The target is the autoproteolytic subunit of translesion error-prone DNA polymerase V from Xanthomonadaceae.

Target sequence: MNMRVACGFPSPAEDFQSGPMSLTDLVVRNPTATFYATAEGESMEGFDIHDGDTLVLDRSIDAQDGDICLVVWDGGLLVKQLYARQGTVRLLSGHPDHPPIELGDGEELHVWGVVTWSFRKHFKRKA

Starting antibody Fv, numbered sequentially along each chain: VH: EVQLQQSGAELVKPGASVKLSCTASGFKSPLSHVHWVKQRPEQGLEWIGRIDTIFGDTRYDPKFQGKATITADTSSNSAYLQVSSLTSEDTAVYYCARNPQVLSALDYWGQGTSVTVSS VL: DIQMTQTTSSLSASLGDRVTISCRASQDIGDYLNWYQQKPDGTVKLLIYYASDLYSGVPSRFSGSGSGTDYSLTISNLEQEDVATYFCQQTYSNIFTFGGGTKLEIK

Modelled complex:
């Protein structure tokens, strides 16, 4: 979508329209490394990611401090924010029932992919 | 104790290929990301690319795409760099280095392997 | 590509001096910057990550600073073992690039 919304009153869409816009062009940087997942549950609400949201994952991005990642943990996949500062490594969630996971010395994290986008459907009626 | 051991020096002819190895020992976990770095004589460091040794994904600097091939063998806890179609510009020391994924940095480096391309 | 520039290629200083090595990125790299030390024998070690975080086991006389496009490595109370070439590296992009290096010598 290539449209600007002015503060106050919406402008007609054709005033902001430029050429065609594909959602794939917006969110897919490397097609062979791009994957989609559906978020389940409430543990990711601190990232503004809610049950039923579509996540875009990119396996070509190396995870860094502050990234939201899909990580391999205890035989499963979790969405966590990476904290890697001042000699400390933690996996963070934004939910109070999911305390940070501390990585000990010599433990290595396995990141499946970096979450680059989330999408939420708001229109609920079917055509 | 903890180290990345690289294969020995290579003297090779132009047009040939060379395959360099990097083997980890003493780490508590298998290698995860392994990077390769090139240093020509009296010059700086150039990043070649890296491999995720668990999932096999690779990424290269475009100028090494097609020139360098990075592979790994998890059973031997090793990573490899193959450099093809060798020219005098490939004469360099090649380093492997570990990235533990959570630290966006190369925290352990191998000792380097000298490759000399001579006609 | 993000280019990393270390304009000073060689630097001489005396034991006990405070030395500052500069690194400039061609764009904002959000503090995703590392510093490495390469000894004359070729040995390479990580010193600083995320612009200012000291790696485990690195002496506290090393410190990193800066933000945006301009970063610095400072060595206080210079010691003989600090004779080395120092490289910055950005990790903001998918293609990690190094600066050209700054060779430090003791007068």
């Amino acid at each position: 979508m290539n449209m600007r919304v002015a503060c106050g009153f919406p402008s007609p869409a054709e005033d902001f329209q430029s050429g065609p816009m594909s959602l794939t062009d917006l969110v897919v940087r490397n097609p062979t490394a791009t994957f989609y997942a559906t978020a389940e549950g409430e543990s990711m609400e601190g990232f503004d990611i809610h049950d039923g949201d579509t996540l875009v994952l990119d396996r070509s991005i190396d995870a860094q401090d502050g990234d939201i990642c899909l990580v391999v943990w205890d035989g499963g996949l979790l969405v966590k924010q990476l904290y890697a500062r001042q000699g400390t490594v933690r996996l963070l969630s934004g939910h109070p029932d999911h305390p940070p996971i501390e990585l000990g010395d010599g433990e290595e994290l396995h990141v499946w992919g970096v979450v680059t986008w989330s999408f939420r459907k708001h229109f609920k009626r079917k055509a | 104790e903890v180290q990345l051991q690289q294969s020995g020096a290579e003297l090779v002819k132009p047009g040939a290929s060379v395959k360099l190895s990097c083997t980890a020992s003493g780490f508590k976990s298998p290698l995860s990301h392994v990077h390769w770095v090139k240093q020509r004589p009296e010059q700086g460091l150039e990043w070649i690319g890296r491999i995720d040794t668990i999932f096999g994904d690779t990424r290269y600097d475009p100028k090494f795409q097609g020139k360098a091939t990075i592979t790994a063998d998890t059973s031997s806890n090793s990573a490899y760099l193959q450099v093809s179609s060798l020219t005098s510009e490939d004469t360099a020391v090649y380093y492997c280095a570990r990235n533990p994924q959570v630290l966006s940095a190369l925290d352990y480096w191998g000792q380097g392997t000298s490759v000399t391309v001579s006609s | 590509d993000i280019q990393m520039t270390q304009t000073t290629s060689s630097l001489s200083a005396s034991l006990g001096d405070r030395v500052t090595i500069s690194c400039r990125a061609s764009q904002d790299i959000g503090d995703y910057l590392n510093w490495y030390q390469q000894k004359p024998d070729g040995t390479v070690k990580l010193l600083i990550y995320y612009a200012s975080d000291l790696y485990s086991g690195v002496p506290s006389r090393f410190s990193g600073s800066g933000s945006g496009t301009d970063y610095s490595l400072t060595i206080s109370n210079l010691e003989q073992e600090d004779v080395a070439t120092y490289f910055c590296q950005q990790t903001y992009s998918n293609i990690f690039t190094f600066g050209g290096g700054t060779k430090l010598e003791i007068k």

All structures and outcomes here come from a structure prediction model, and real binding may differ.

The first trial changes heavy-chain phenylalanine 55 to aspartate, and predicted affinity falls sharply. In CDR-H2, the ring lies against target Arg59 and Trp112; without it, the complex cannot be modelled reliably. Losing that surface while adding a negative charge near heavy-chain Asp57 may be too costly in this setting. The starting design remains the current lead.

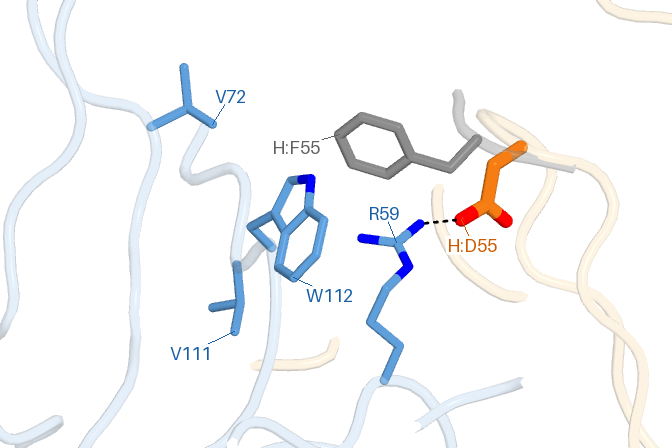
Heavy-chain phenylalanine 55 to aspartate, with the old side chain gray, the new one orange, and target residues, including Arg59 and Trp112, blue. Throughout, dashed lines are the polar contacts of just the one model drawn; the text goes by what most predictions agree on, which may be fewer bonds.

Changing light-chain aspartate 53 to threonine is predicted to weaken binding greatly. This CDR-L2 aspartate forms a salt bridge with target Arg85 and a hydrogen bond to the Gln86 backbone. Neutral threonine cannot supply the charge, which may explain why no dependable binding pose emerges. Aspartate stays.

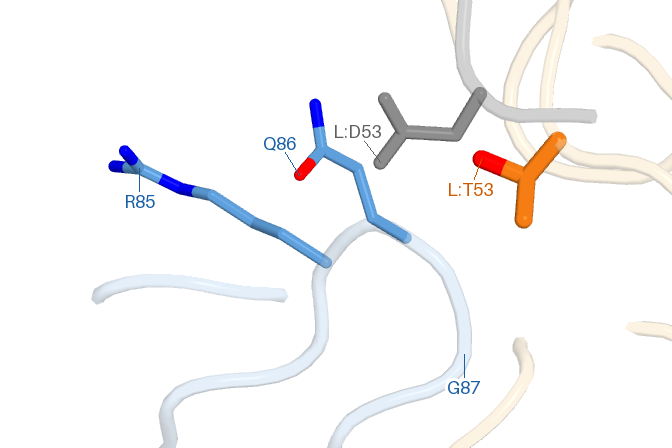
Light-chain aspartate 53 to threonine, beside target Arg85, Gln86 and Gly87.

The next trial pairs heavy-chain serine 29 to glycine with light-chain threonine 91 to alanine. Predicted affinity is essentially unchanged. Position 29 loses contact with target Glu108, while position 91 keeps only its backbone hydrogen bond to target Gln64. A new bond from heavy-chain Ser104 to the target Ala63 backbone may compensate. Neither edit is kept.

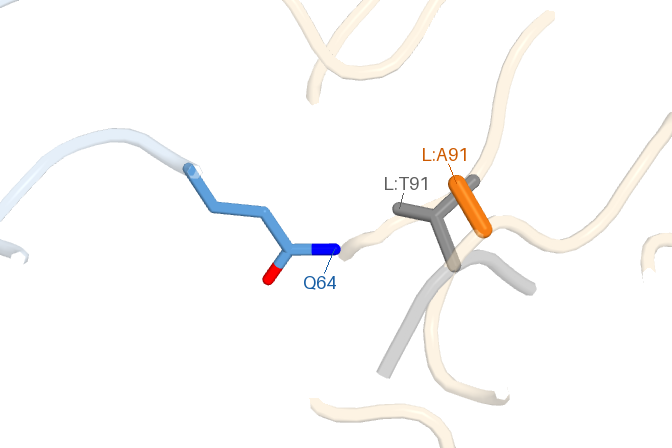
Light-chain threonine 91 to alanine, beside target Gln64.

With heavy-chain aspartate 57 to isoleucine, predicted affinity increases. The CDR-H2 aspartate's salt bridge to target Arg59 gives way to nonpolar contact with target Ala33, Arg59 and Ser60. That broader fit apparently outweighs both the lost bridge and the loss of contacts with target Glu108 elsewhere. This design becomes the current lead.

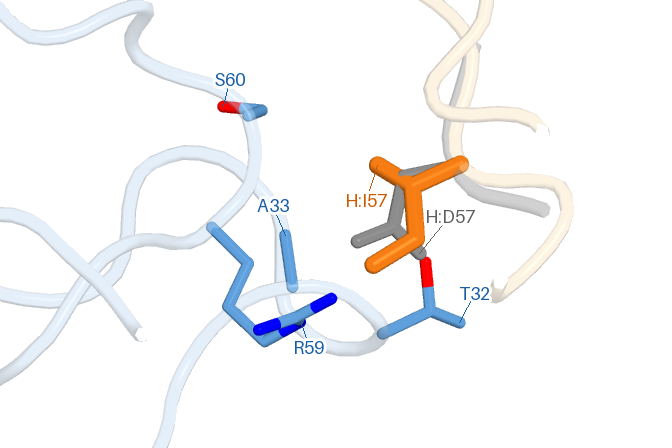
Heavy-chain aspartate 57 to isoleucine near target Ala33, Arg59 and Ser60, with the old binder laid onto the new pose.

Heavy-chain glutamine 101 to tryptophan has a neutral predicted effect. In CDR-H3, glutamine touches target His110 and hydrogen-bonds to the Val111 backbone. Tryptophan spreads over target Leu109, His110 and Val111 but gives up the bond, seemingly an even trade. Glutamine is retained.

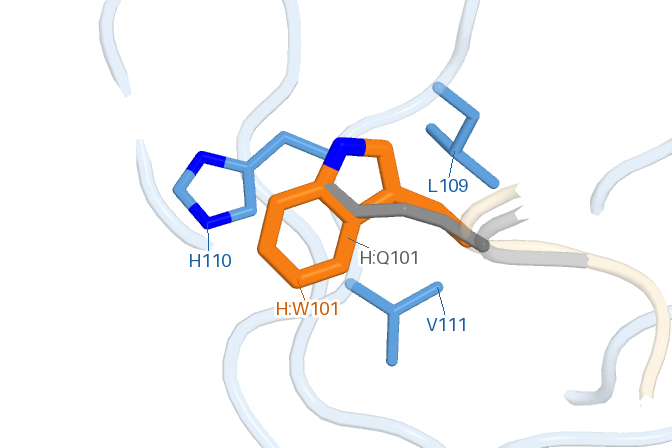
Heavy-chain glutamine 101 to tryptophan, beside target Leu109, His110 and Val111.

When light-chain asparagine 94 changes to histidine, the modelled interface deteriorates. At this CDR-L3 position, histidine rests against target Ile61, which asparagine only grazes. However, heavy-chain Arg59 loses its salt bridge to target Asp62 and its bond to the Ser60 backbone, probably costing more than the ring adds. The edit is dropped.

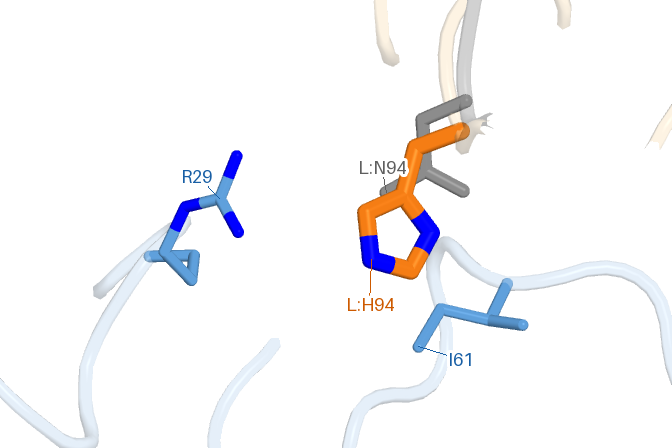
Light-chain asparagine 94 to histidine, beside target Arg29 and Ile61.

For light-chain tyrosine 50 to arginine, the predicted effect is negative. The CDR-L2 tyrosine lies against target Arg85. Arginine gains a salt bridge to target Asp65 but brings its positive charge close to Arg85, and light-chain Tyr49 loses its bond to the target Gln86 backbone. Repulsion plausibly outweighs the new bridge, and tyrosine stays.

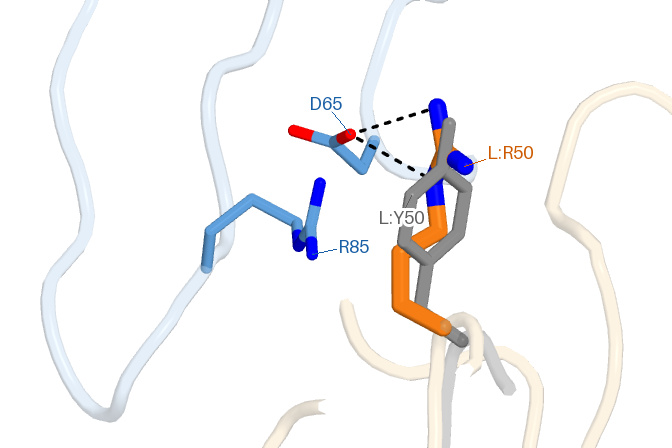
Light-chain tyrosine 50 to arginine, beside target Asp65 and Arg85.

Changing heavy-chain histidine 35 to tyrosine is predicted to strengthen binding. The CDR-H1 histidine scarcely reaches target Asp62, whereas the longer tyrosine presses against it and forms a hydrogen bond, a likely source of the gain. Contacts with target Glu108 also return, although heavy-chain Val102 slips away from target Leu82 and Val89. The edit joins the current lead.

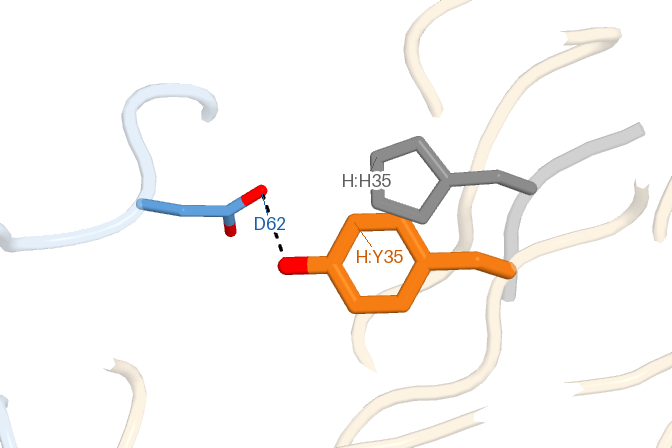
Heavy-chain histidine 35 to tyrosine, beside target Asp62.

Heavy-chain phenylalanine 55 to aspartate is now combined with light-chain asparagine 94 to tyrosine. Predicted affinity rises. Asp55 replaces the ring's contact with target Arg59 with a salt bridge, while heavy-chain Asp52 loses its own bridge to that residue. Tyr94 goes well beyond asparagine's slight contact, lying against target Arg29 and Ile61 and hydrogen-bonding to Asp58 and Ser60.

Both edits enter the current lead, and their contributions cannot be separated. Asp55 fared badly in the first trial, so context seems to matter, perhaps because position 57 no longer carries a competing negative charge.

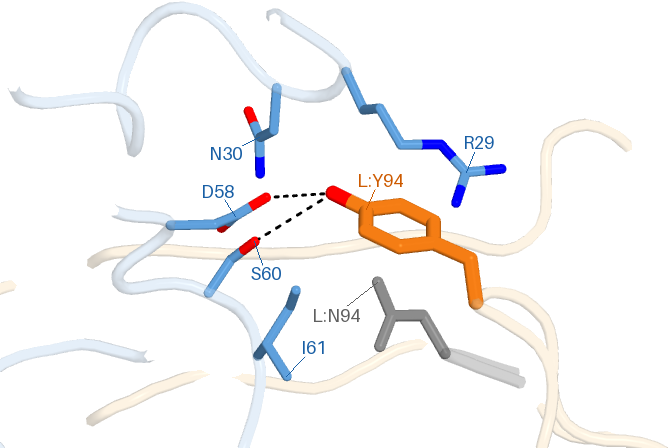
Light-chain asparagine 94 to tyrosine, beside target Arg29, Asp58, Ser60 and Ile61.

Predicted affinity decreases when heavy-chain isoleucine 57 to valine accompanies light-chain tyrosine 94 to isoleucine. The shorter valine keeps target Ser60 but no longer reaches Ala33 or Arg59. Ile94 touches only target Ile61 and has no hydroxyl for hydrogen bonding. Either loss could be responsible, and both edits are discarded.

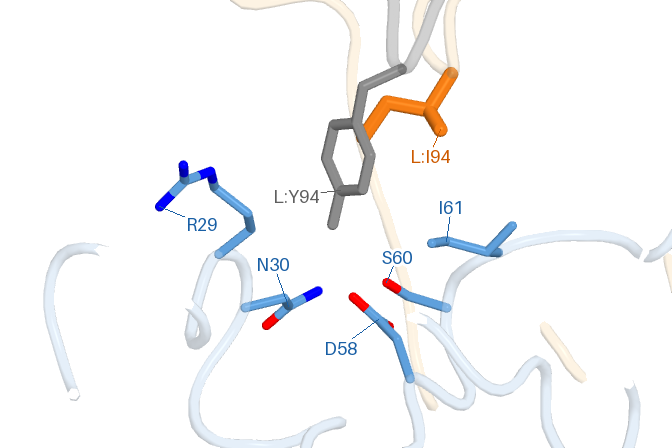
Light-chain tyrosine 94 to isoleucine, beside target Arg29, Asp58, Ser60 and Ile61.

Another trial changes heavy-chain arginine 50 to threonine and heavy-chain arginine 59 to histidine, both in CDR-H2. The modelled interface deteriorates. His59 preserves the contacts with target Ser60, but Thr50 gives up both Ser60 and the salt bridge to target Asp62. Light-chain Tyr94 also loses its hydrogen bonds. Position 50 looks the likelier cause, though it is not tested alone. Both arginines stay.

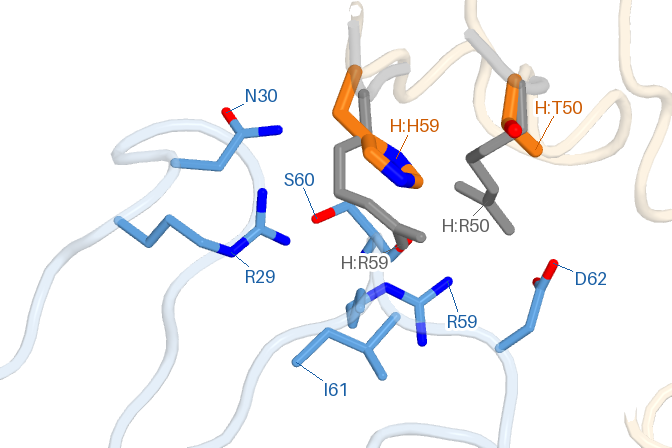
Heavy-chain arginine 50 to threonine and arginine 59 to histidine, near target Ser60, Ile61 and Asp62.

Heavy-chain histidine 33 to leucine leaves predicted affinity about level. In CDR-H1, a hydrogen bond to target Asp62 becomes a nonpolar contact, and heavy-chain Asn99 and Ser104 lose their bonds to that residue too. The contacts do not explain why this costs so little. Histidine is kept.

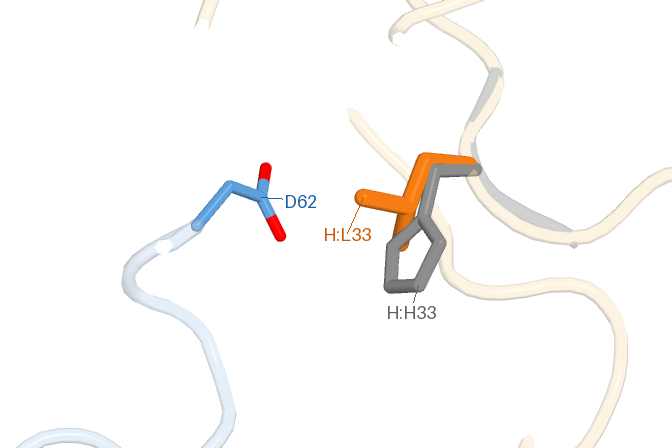
Heavy-chain histidine 33 to leucine, beside target Asp62.

With heavy-chain asparagine 99 to phenylalanine, predicted affinity falls. The CDR-H3 asparagine hydrogen-bonds to target Asp62; phenylalanine touches Asp62 and Gln64 but cannot make that bond. Contacts with target Leu82 and Gly87 also disappear, suggesting that the bulky ring disturbs the surrounding fit. The current lead stands.

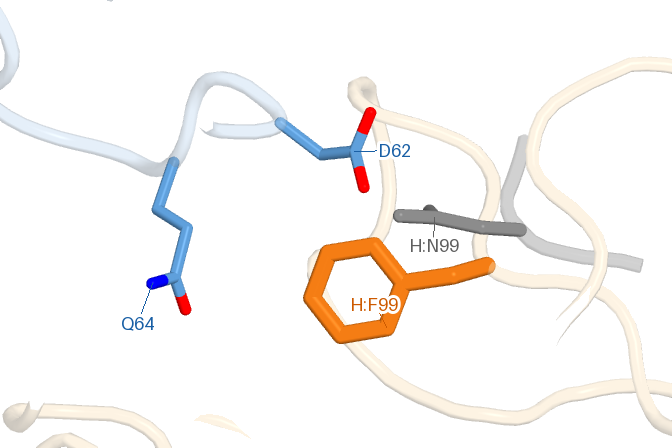
Heavy-chain asparagine 99 to phenylalanine, beside target Asp62 and Gln64.

Together, heavy-chain leucine 103 to tyrosine and light-chain aspartate 53 to leucine have a strongly negative predicted effect. In CDR-H3, Leu103 merely brushes target Ala63 and Gln64, whereas tyrosine reaches Asp62 and hydrogen-bonds to the Leu109 and Val111 backbones. Leu53 still touches target Arg85 but loses the salt bridge and the bond to Gln86. The earlier threonine result makes the missing aspartate the main suspect, although Tyr103 may contribute. Neither edit is carried forward.

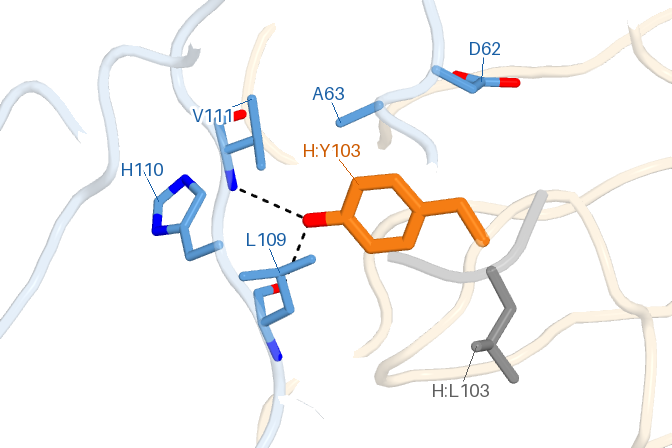
Heavy-chain leucine 103 to tyrosine near target Asp62, Leu109 and Val111, with the old binder laid onto the new pose.

Changing heavy-chain alanine 105 to glycine improves the modelled interface. Neither residue makes lasting contact with the target, so the effect is presumably indirect, perhaps through greater backbone freedom in CDR-H3. Light-chain Tyr50 and Ser52 gain hydrogen bonds to target Arg85, and heavy-chain Gln101 reaches target Asp62, while heavy-chain Asn99 and Ser104 lose bonds to Asp62. The edit is kept.

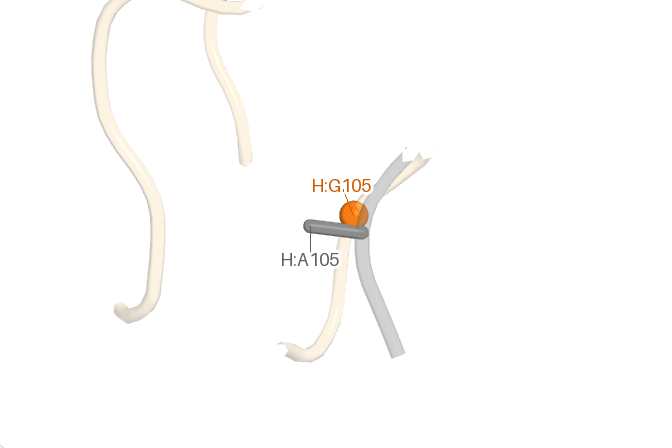
Heavy-chain alanine 105 to glycine, with no target residue close enough to be drawn.

This design is the best overall, with a confidently modelled interface and much higher predicted affinity than the start. It carries heavy-chain Tyr35, Asp55, Ile57 and Gly105, and light-chain Tyr94.

Final sequence: VH: EVQLQQSGAELVKPGASVKLSCTASGFKSPLSHVYWVKQRPEQGLEWIGRIDTIDGITRYDPKFQGKATITADTSSNSAYLQVSSLTSEDTAVYYCARNPQVLSGLDYWGQGTSVTVSS VL: DIQMTQTTSSLSASLGDRVTISCRASQDIGDYLNWYQQKPDGTVKLLIYYASDLYSGVPSRFSGSGSGTDYSLTISNLEQEDVATYFCQQTYSYIFTFGGGTKLEIK

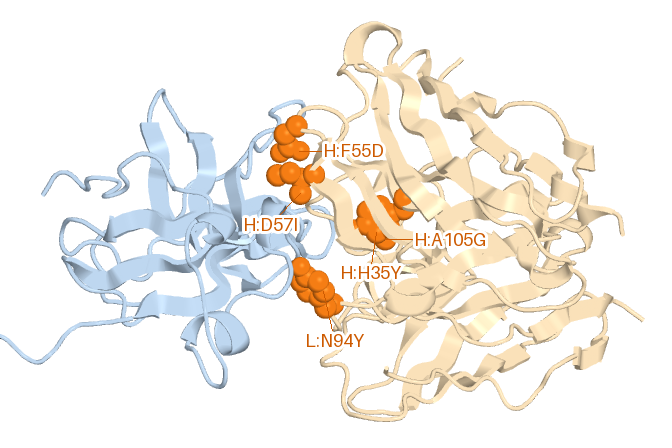
The final complex, with the target pale blue, the binder pale orange, and side chains that differ from the start shown as orange spheres.

Against this target, the predictions favor a close fit along its stretch from Asp58 to Asp65, together with an anchor at its Arg85. Target Asp62 is best served by positive charge and hydrogen-bond donors, notably heavy-chain Arg50 and Tyr35. The patch around target Ala33, Arg59 and Ser60 suits a nonpolar side chain with isoleucine's reach at heavy-chain 57. Light-chain 94 appears to suit tyrosine, which offers both a ring and a hydroxyl, while target Arg85 calls for aspartate at light-chain 53. Away from direct contact, glycine is preferred to alanine at heavy-chain 105.

The predictions argue against neutralizing light-chain 53, placing positive charge at light-chain 50, or putting a bulky nonpolar ring at heavy-chain 99. Aspartate at heavy-chain 55 is supported only alongside the other retained edits, and extra contact is of doubtful value wherever it displaces existing salt bridges or hydrogen bonds.